Target, an antibiotic biosynthesis monooxygenase from Novosphingobium: MHPVFVTLELHFAPGTMETFLTQLPGILEETRRTDGFVAISAHRHHEDADRLILSEQWHSALAYQTYLQSRIVSGLFTDLSKLLVAEPRIDIWQPAHLTVTAPVD

Starting design, a 65-residue minibinder: PPPPPPPPRPRRLIRFLYRLFMRFWRAAEKEAADSEGDEAYRKKLREKRAQGMKDFREFEEKLLA

Structure prediction before any mutation:
């Protein structure tokens, strides 16, 4: 078992991010039930209102590939591409095994 | 002679999706090769890759049709 972290950076055409964000909770309801899914979060770029990053954690590269294949075939990325001005940037990361949180007191 | 036809718009999307698809298959295959995996896991991986390639070709054909 080799957990992976995946980042997906999206650059939307003006006004189209809200279309995607409106649909995203429904998309993620399916994603969260997928075998091997661990977590996902979304963050807007602080300065560029049309940039978004999705940060994802999966139990293995195989689990993510299986999920990715199903989303490609169902047309999710085809529909997403109509909202973007550039190809998504995607990266896959391995754990460095370090997590530090703020003190609780 | 007439100019060459413009490429179909879906081909840029297909190239991106294929690169993305292959990056994660390479990652999964490297992990399987690096680990002392059992034969059942290696067989499952080969079968999933074969099915995945078939499904991707079918997607590509539908998009370009």
């Amino acid at each position: 078992m080799h957990p992976v972290f995946v980042t997906l950076e999206l650059h939307f055409a003006p006004g189209t991010m809200e279309t995607f964000l409106t649909q995203l909770p429904g998309i993620l309801e399916e994603t969260r039930r997928t075998d091997g899914f661990v977590a996902i979060s979304a963050h807007r770029h602080h300065e560029d209102a049309d940039r978004l990053i999705l940060s994802e954690q999966w139990h293995s590269a195989l689990a993510y590939q299986t999920y990715l294949q199903s989303r490609i075939v169902s047309g999710l990325f085809t529909d997403l591409s109509k909202l973007l001005v550039a190809e998504p940037r995607i990266d896959i990361w391995q754990p460095a095994h370090l997590t530090v949180t703020a003190p609780v007191d | 002679p007439p100019p060459p036809p413009p490429p179909p718009r879906p081909r840029r999307l297909i190239r991106f999706l294929y690169r993305l698809f292959m990056r994660f298959w390479r990652a999964a295959e490297k992990e399987a090769a690096d680990s002392e995996g059992d034969e059942a896991y290696r067989k499952k991986l080969r079968e999933k890759r074969a099915q995945g390639m078939k499904d991707f070709r079918e997607f590509e054909e539908k998009l370009l049709a």

The site combined a helical stretch of the target, from Ala61 to Thr78, with a neighbouring loop and strand, from Glu87 to Ile92. The binder's first helix made most of the contacts, while its second reached target Leu62, Gln69, Ile72 and Val73. All structures and binding changes described here were computed, not measured. Each design was made from, and compared with, the template, meaning the best design up to that point. Mutations always refer to the binder.

## Design 1: positions 17, 25 and 55

The first design carried Leu17→Phe + Trp25→Ser + Asp55→Asn. In the first helix, Leu17 had packed against target Ile72 and Phe77, and Trp25 against Leu62 and Gln65; Asp55, in the second, only grazed Gln69 and Val73. The combination underperformed in silico. Phe17 kept the same partners and Asn55 rested on target Gln69, but Ser25 hardly reached Gln65, and binder Ala28 lost target Ala61 and Leu62. Removing the large indole ring may have loosened this end of the interface.

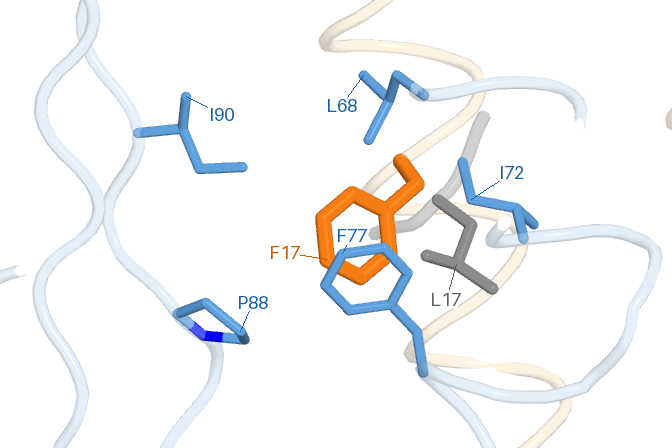
Leu17→Phe near target Ile72 and Phe77, with the old side chain gray, the new one orange and target residues blue. Here and below, any dashes link polar atoms that lie close in one sampled model; the description keeps to bonds found in a majority of the models.

## Design 2: positions 16, 17 and 55

Phe16→Leu + Leu17→Phe + Asp55→Asn repeated two of those mutations and altered Phe16, which had lain against Glu87 and Pro88 in the target's loop. This was predicted to destabilize the complex severely. No reliable binding arrangement emerged, so there were no new contacts to interpret.

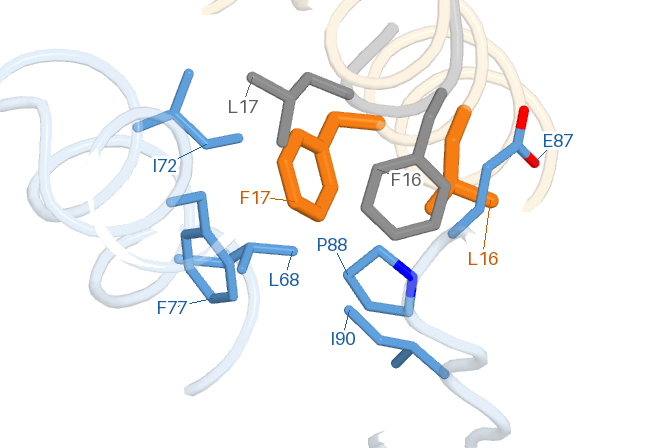
Phe16→Leu and Leu17→Phe, with target Ile72, Phe77, Glu87 and Pro88.

## Design 3: positions 23, 24 and 52

Next came Arg23→Leu + Phe24→Val + Gly52→Asn. Arg23 had hydrogen-bonded to the backbone of target Ile90 and formed a salt bridge with Asp91. Phe24 had touched target Val6, Tyr64, Gln65, Leu68, Ile90 and Ile92, and Gly52 had made a backbone hydrogen bond to Gln69.

The design underperformed by a wide margin in silico. Leu23 packed on target Ile90 and Ile92, Val24 retained Tyr64, Gln65 and Ile92, and Asn52 added a hydrogen bond to Gln65. Losing arginine's polar bonds may have hurt, though no mutation was isolated.

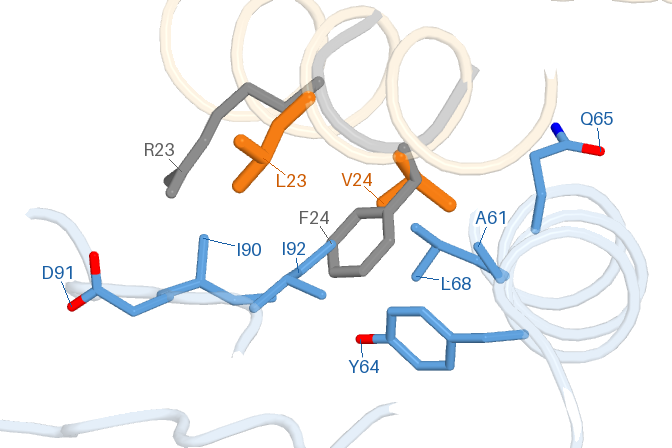
Arg23→Leu and Phe24→Val beside target Tyr64, Gln65, Ile90, Asp91 and Ile92.

## Design 4: positions 48, 55 and 59

Lys48→Ala + Asp55→Gln + Phe59→Tyr all fell in the second helix. Lys48 had no consistent partner, Asp55 skimmed the target, and Phe59 packed on target Ile72 and Val73. The prediction was a strongly destabilized complex, which could not be modelled with confidence. A tyrosine hydroxyl might sit poorly on that nonpolar patch, but the cause remained open.

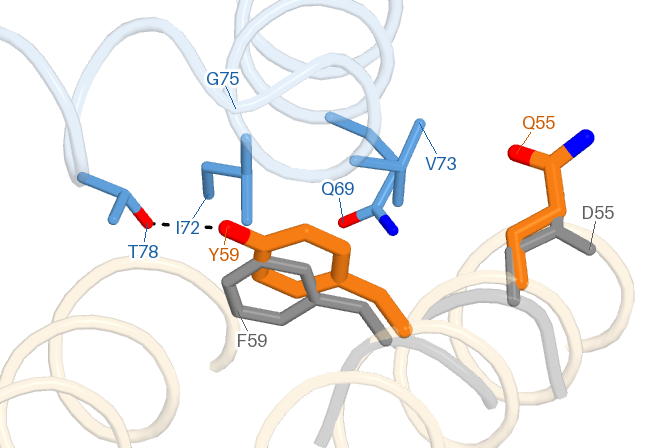
Phe59→Tyr and Asp55→Gln near target Gln69, Ile72 and Val73.

## Design 5: position 16

Phe16→Val, on its own, replaced the ring lying on target Glu87 and Pro88. It was predicted to destabilize the complex greatly, and no dependable placement was found. Aromatic rings stack well on proline, while valine is short and less comfortable in a helix. Since the design with Leu16 had fared similarly, the ring itself probably mattered.

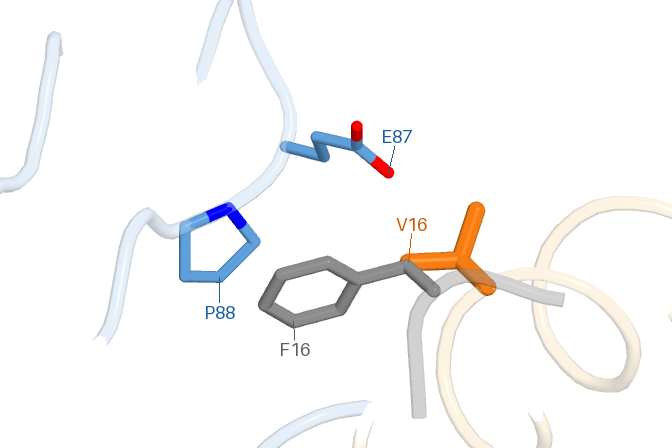
Phe16→Val facing target Glu87 and Pro88.

## Design 6: position 12

Arg12→Lys exchanged a first-helix residue that only brushed target Glu87. In silico performance was essentially unchanged, and the template stayed. Lysine kept both the positive charge and the faint contact, so the target presumably saw little difference.

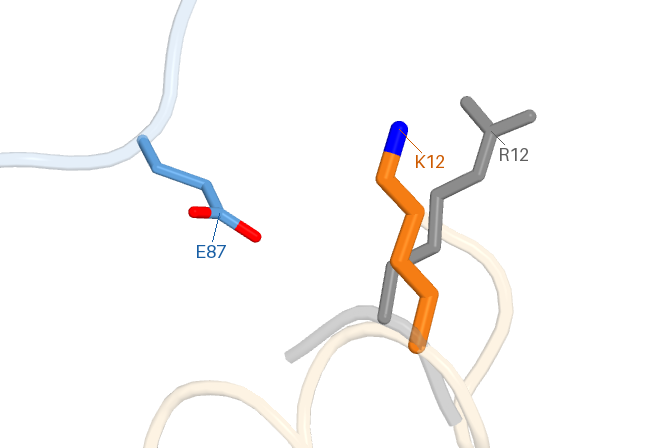
Arg12→Lys near target Glu87.

## Design 7: position 24

Phe24→Ala removed the ring that reached between the target's helix (Tyr64, Gln65, Leu68) and strands (Val6, Ile90, Ile92). The mutation was predicted to stabilize the complex substantially, and this design became the template.

Ala24 touched only target Tyr64 and Gln65, and binder Arg23 lost its salt bridge to target Asp91, so the contacts alone did not explain the gain. Perhaps the ring had been crowded, and small, helix-favoring alanine let the binder settle. A residue can touch many neighbours and still fit poorly.

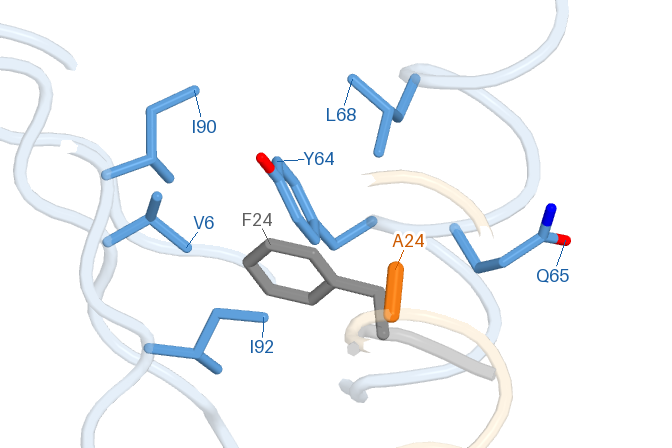
Phe24→Ala among target Val6, Tyr64, Gln65, Leu68, Ile90 and Ile92.

## Design 8: position 25

Trp25→Asn put a small polar side chain where the indole had covered target Leu62 and Gln65. It underperformed the new template in silico. Asn25 hydrogen-bonded to target Gln65 and Gln69, but binder Ala24 lost target Tyr64, and Ala28 lost Ala61 and Leu62. The new bonds apparently could not repay the lost packing, perhaps because exposed polar groups already bond well with water.

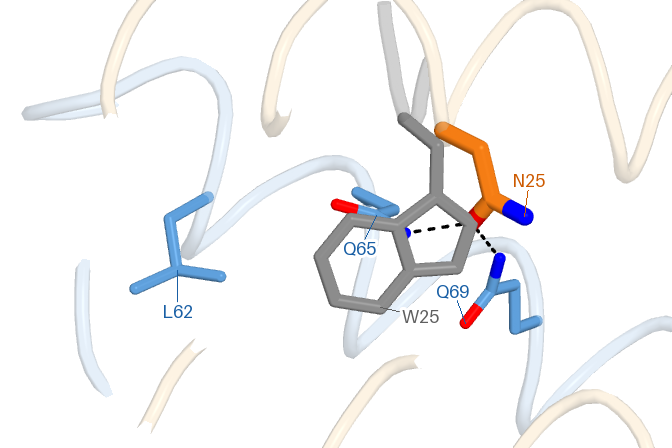
Trp25→Asn with target Leu62, Gln65 and Gln69.

## Design 9: positions 21, 24 and 31

Phe21→Ser + Ala24→Tyr + Glu31→Asn ran along the first helix. In the template, Phe21 touched target Gln69, and Ala24 touched Tyr64 and Gln65. Glu31 lay against target Met1, Ser60 and Ala61 and hydrogen-bonded to the backbones of His2 and Ala61.

A large predicted destabilization followed. Ser21 formed hydrogen bonds with target Gln65 and Gln69, Tyr24 reached Leu68, Ile90 and Ile92, and Asn31 packed on His2 and Ala61 without the backbone bonds. Renewed crowding at position 24 would fit Design 7, although the other mutations could have contributed.

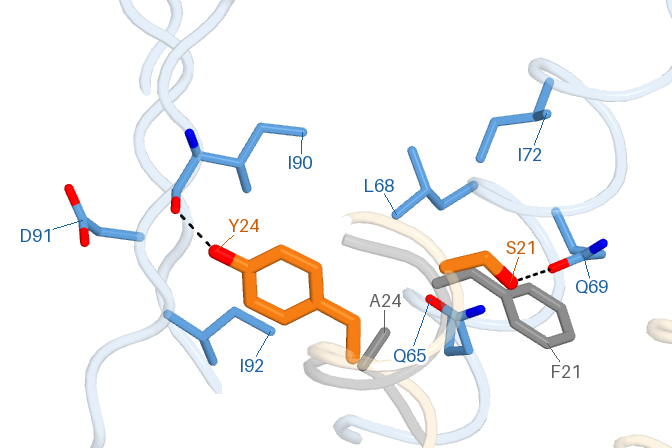
Ala24→Tyr and Phe21→Ser near target Gln65, Leu68, Gln69, Ile90 and Ile92.

## Design 10: positions 23, 28 and 35

In Arg23→Ser + Ala28→Leu + Ser35→Gly, the old arginine had bonded to the backbone of target Ile90, Ala28 had sat against Ala61 and Leu62, and Ser35 had no regular contact. This design fell far short of the template in silico. Neither Ser23 nor Gly35 engaged the target. Leu28 kept alanine's partners, but binder Glu31 lost its bond to target Ala61. A missing anchor, extra bulk and helix-weakening glycine were all plausible causes.

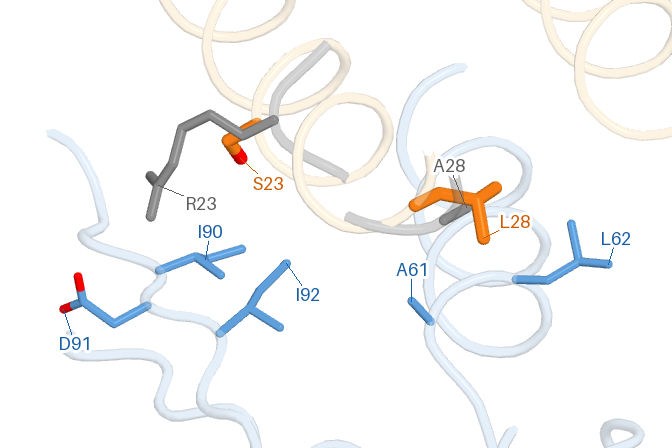
Ala28→Leu and Arg23→Ser with target Ala61, Leu62, Ile90 and Asp91.

## Design 11: positions 8, 25 and 55

Pro8→Ala + Trp25→Leu + Asp55→Glu altered a loop proline touching target Ser81, the tryptophan on Leu62 and Gln65, and an aspartate that by now hydrogen-bonded to Gln69. Together they were predicted to destabilize the complex. All the new residues made only glancing contacts, and binder Leu45 lost target Leu62. Like serine and asparagine, Leu25 failed to cover Leu62, suggesting that tryptophan's breadth mattered as well as its hydrophobicity.

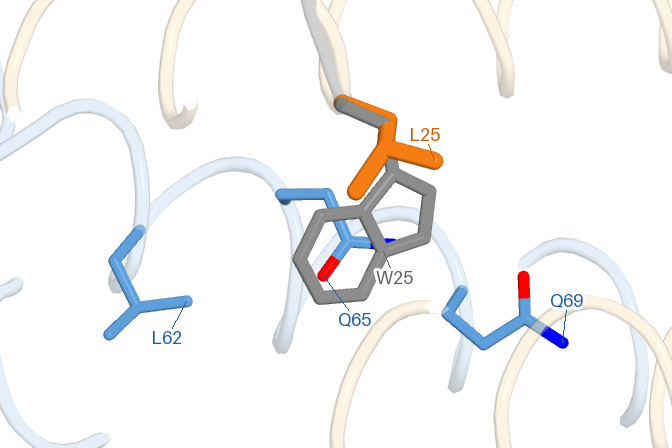
Trp25→Leu beside target Leu62, Gln65 and Gln69.

## Design 12: positions 31, 56 and 59

Glu31→Ile + Phe56→Ile + Phe59→Leu replaced the glutamate bonded to the backbones of target His2 and Ala61, along with the second helix's rings, both on Ile72 and Phe59 also on Val73. The design underperformed badly in silico and yielded no trustworthy complex. Polar bonding and aromatic packing were removed together, so their effects could not be separated.

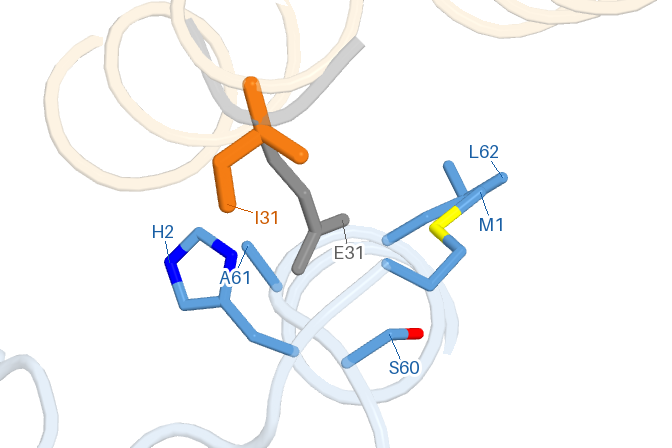
Glu31→Ile, with the variant laid onto the earlier design's pose, near target Met1, His2, Ser60 and Ala61.

## Design 13: position 59

Phe59→Val changed only the ring on target Ile72 and Val73. The complex was predicted to be destabilized. Val59 kept both partners, and binder Leu20 and Ala27 gained contacts with target Phe77 and Ile92, respectively. Valine probably covered the same patch less fully and supported the helix less well.

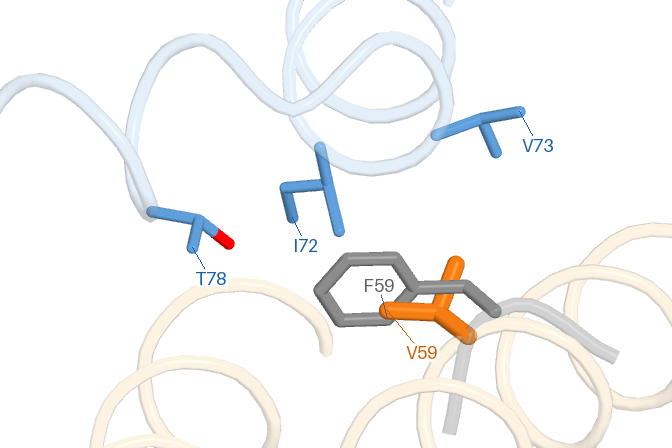
Phe59→Val against target Ile72 and Val73.

## Design 14: positions 21, 52 and 55

Phe21→Leu + Gly52→Ser + Asp55→Glu surrounded target Gln69, which Phe21 had packed against, Gly52 had just grazed and Asp55 had hydrogen-bonded. The design outperformed the template in silico and replaced it, carrying these mutations forward with Ala24.

Leu21 touched target Ile72 as well as Gln69. Ser52 bonded to Gln69 through both backbone and side chain, while Glu55 preserved the existing hydrogen bond. A glutamine amide can both donate and accept such bonds, so a better-matched polar cluster may have helped, but no single mutation could be credited.

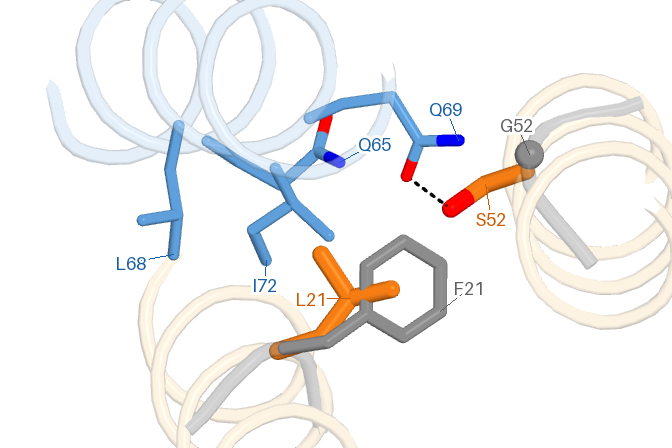
Phe21→Leu and Gly52→Ser around target Gln65, Leu68, Gln69 and Ile72.

## Design 15: position 28

Ala28→Met lengthened the side chain facing target Ala61 and Leu62. The predicted result was a sharply destabilized complex. Met28 additionally reached target Gln65, but binder Trp25 lost target Leu62, and Leu21 lost Gln69. As may have happened with Leu28, the extra bulk seemed to displace neighbours where the helices approached closely.

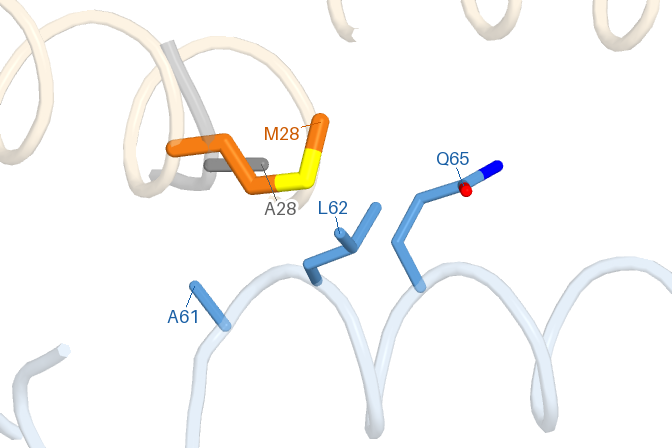
Ala28→Met facing target Ala61, Leu62 and Gln65.

## Design 16: position 5

Pro5→Glu changed a residue in the binder's proline-rich tail that had touched target Ala13. Predicted stability stayed about level, and the mutation was not kept. Glu5 found no lasting partner and binder Pro8 left target Ser81, suggesting that these tail contacts contributed little.

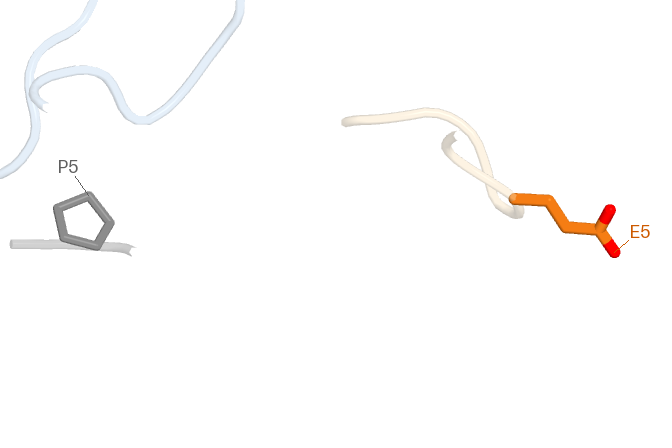
Pro5→Glu, with the old binder laid onto the new pose and no target residue close enough to draw.

## Design 17: position 6

Pro6→Glu altered the adjacent proline, which had no steady hold on the target. The design matched the template in silico without replacing it. Glu6 was equally unengaged, its charge presumably left in solvent.

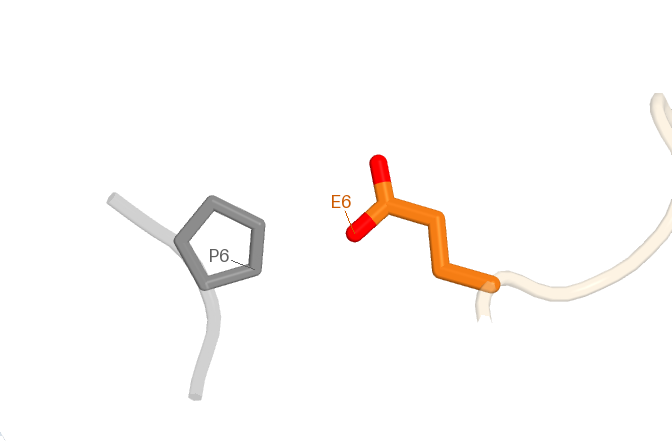
Pro6→Glu, with the old binder laid onto the new pose and no target residue near enough to show.

## Design 18: position 31

Glu31→Asp shortened the acid that lay against target Ser60 and Ala61 and bonded to the Ala61 backbone. No appreciable change in stability was predicted, and glutamate was retained. Asp31 instead packed against and hydrogen-bonded to target His2, apparently trading one polar attachment for a comparable one.

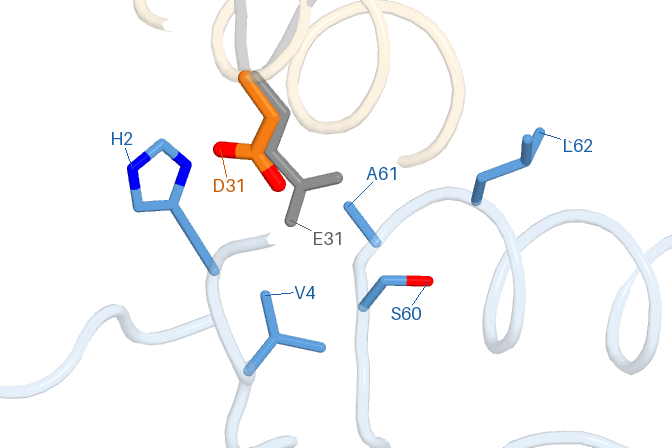
Glu31→Asp near target His2, Ser60 and Ala61.

## The resulting binder

Design 14 was the best overall, carrying Phe21→Leu + Phe24→Ala + Gly52→Ser + Asp55→Glu. It far outperformed the starting design in silico, with a confidently predicted interface in which binder Arg23 again formed its salt bridge to target Asp91.

Final sequence: PPPPPPPPRPRRLIRFLYRLLMRAWRAAEKEAADSEGDEAYRKKLREKRAQSMKEFREFEEKLLA

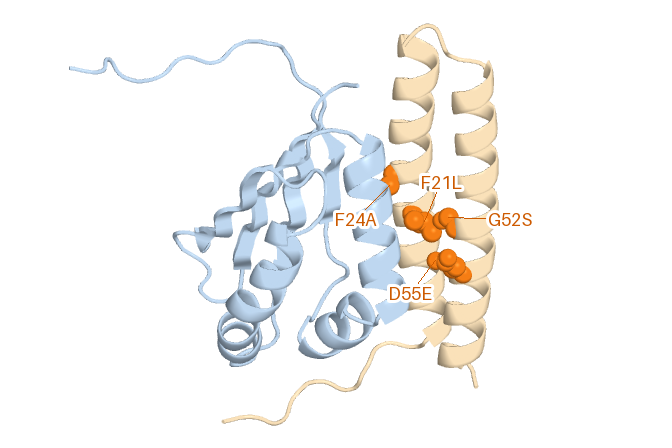
The whole final complex, with the target pale blue, the binder pale orange and side chains that differ from the start as orange spheres.

## What the predictions favor

The predictions favored a first helix with large and small side chains in particular places. Binder Phe16 on target Glu87 and Pro88, and Trp25 on Leu62 and Gln65, did best as aromatics, as did Phe59 on Ile72 and Val73 from the second helix. Alanine was preferred at binder position 24, against target Tyr64 and Gln65, and at 28, against Ala61 and Leu62. Binder Leu17, Leu20 and Phe56 completed the nonpolar cover of target Leu68, Ile72, Phe77 and Ile90, though none was tested alone.

Around target Gln69, the favored combination was binder Leu21 with hydrogen-bonding Ser52 and Glu55. Arg23 appeared worth keeping for target Ile90 and Asp91, although it was only changed alongside other residues. Either acid served at binder position 31, and the changes tried at 5, 6 and 12 mattered little.

The predictions argued against adding bulk at binder positions 24 or 28, shrinking the rings at 16, 25 or 59, and giving up broad packing for exposed hydrogen bonds.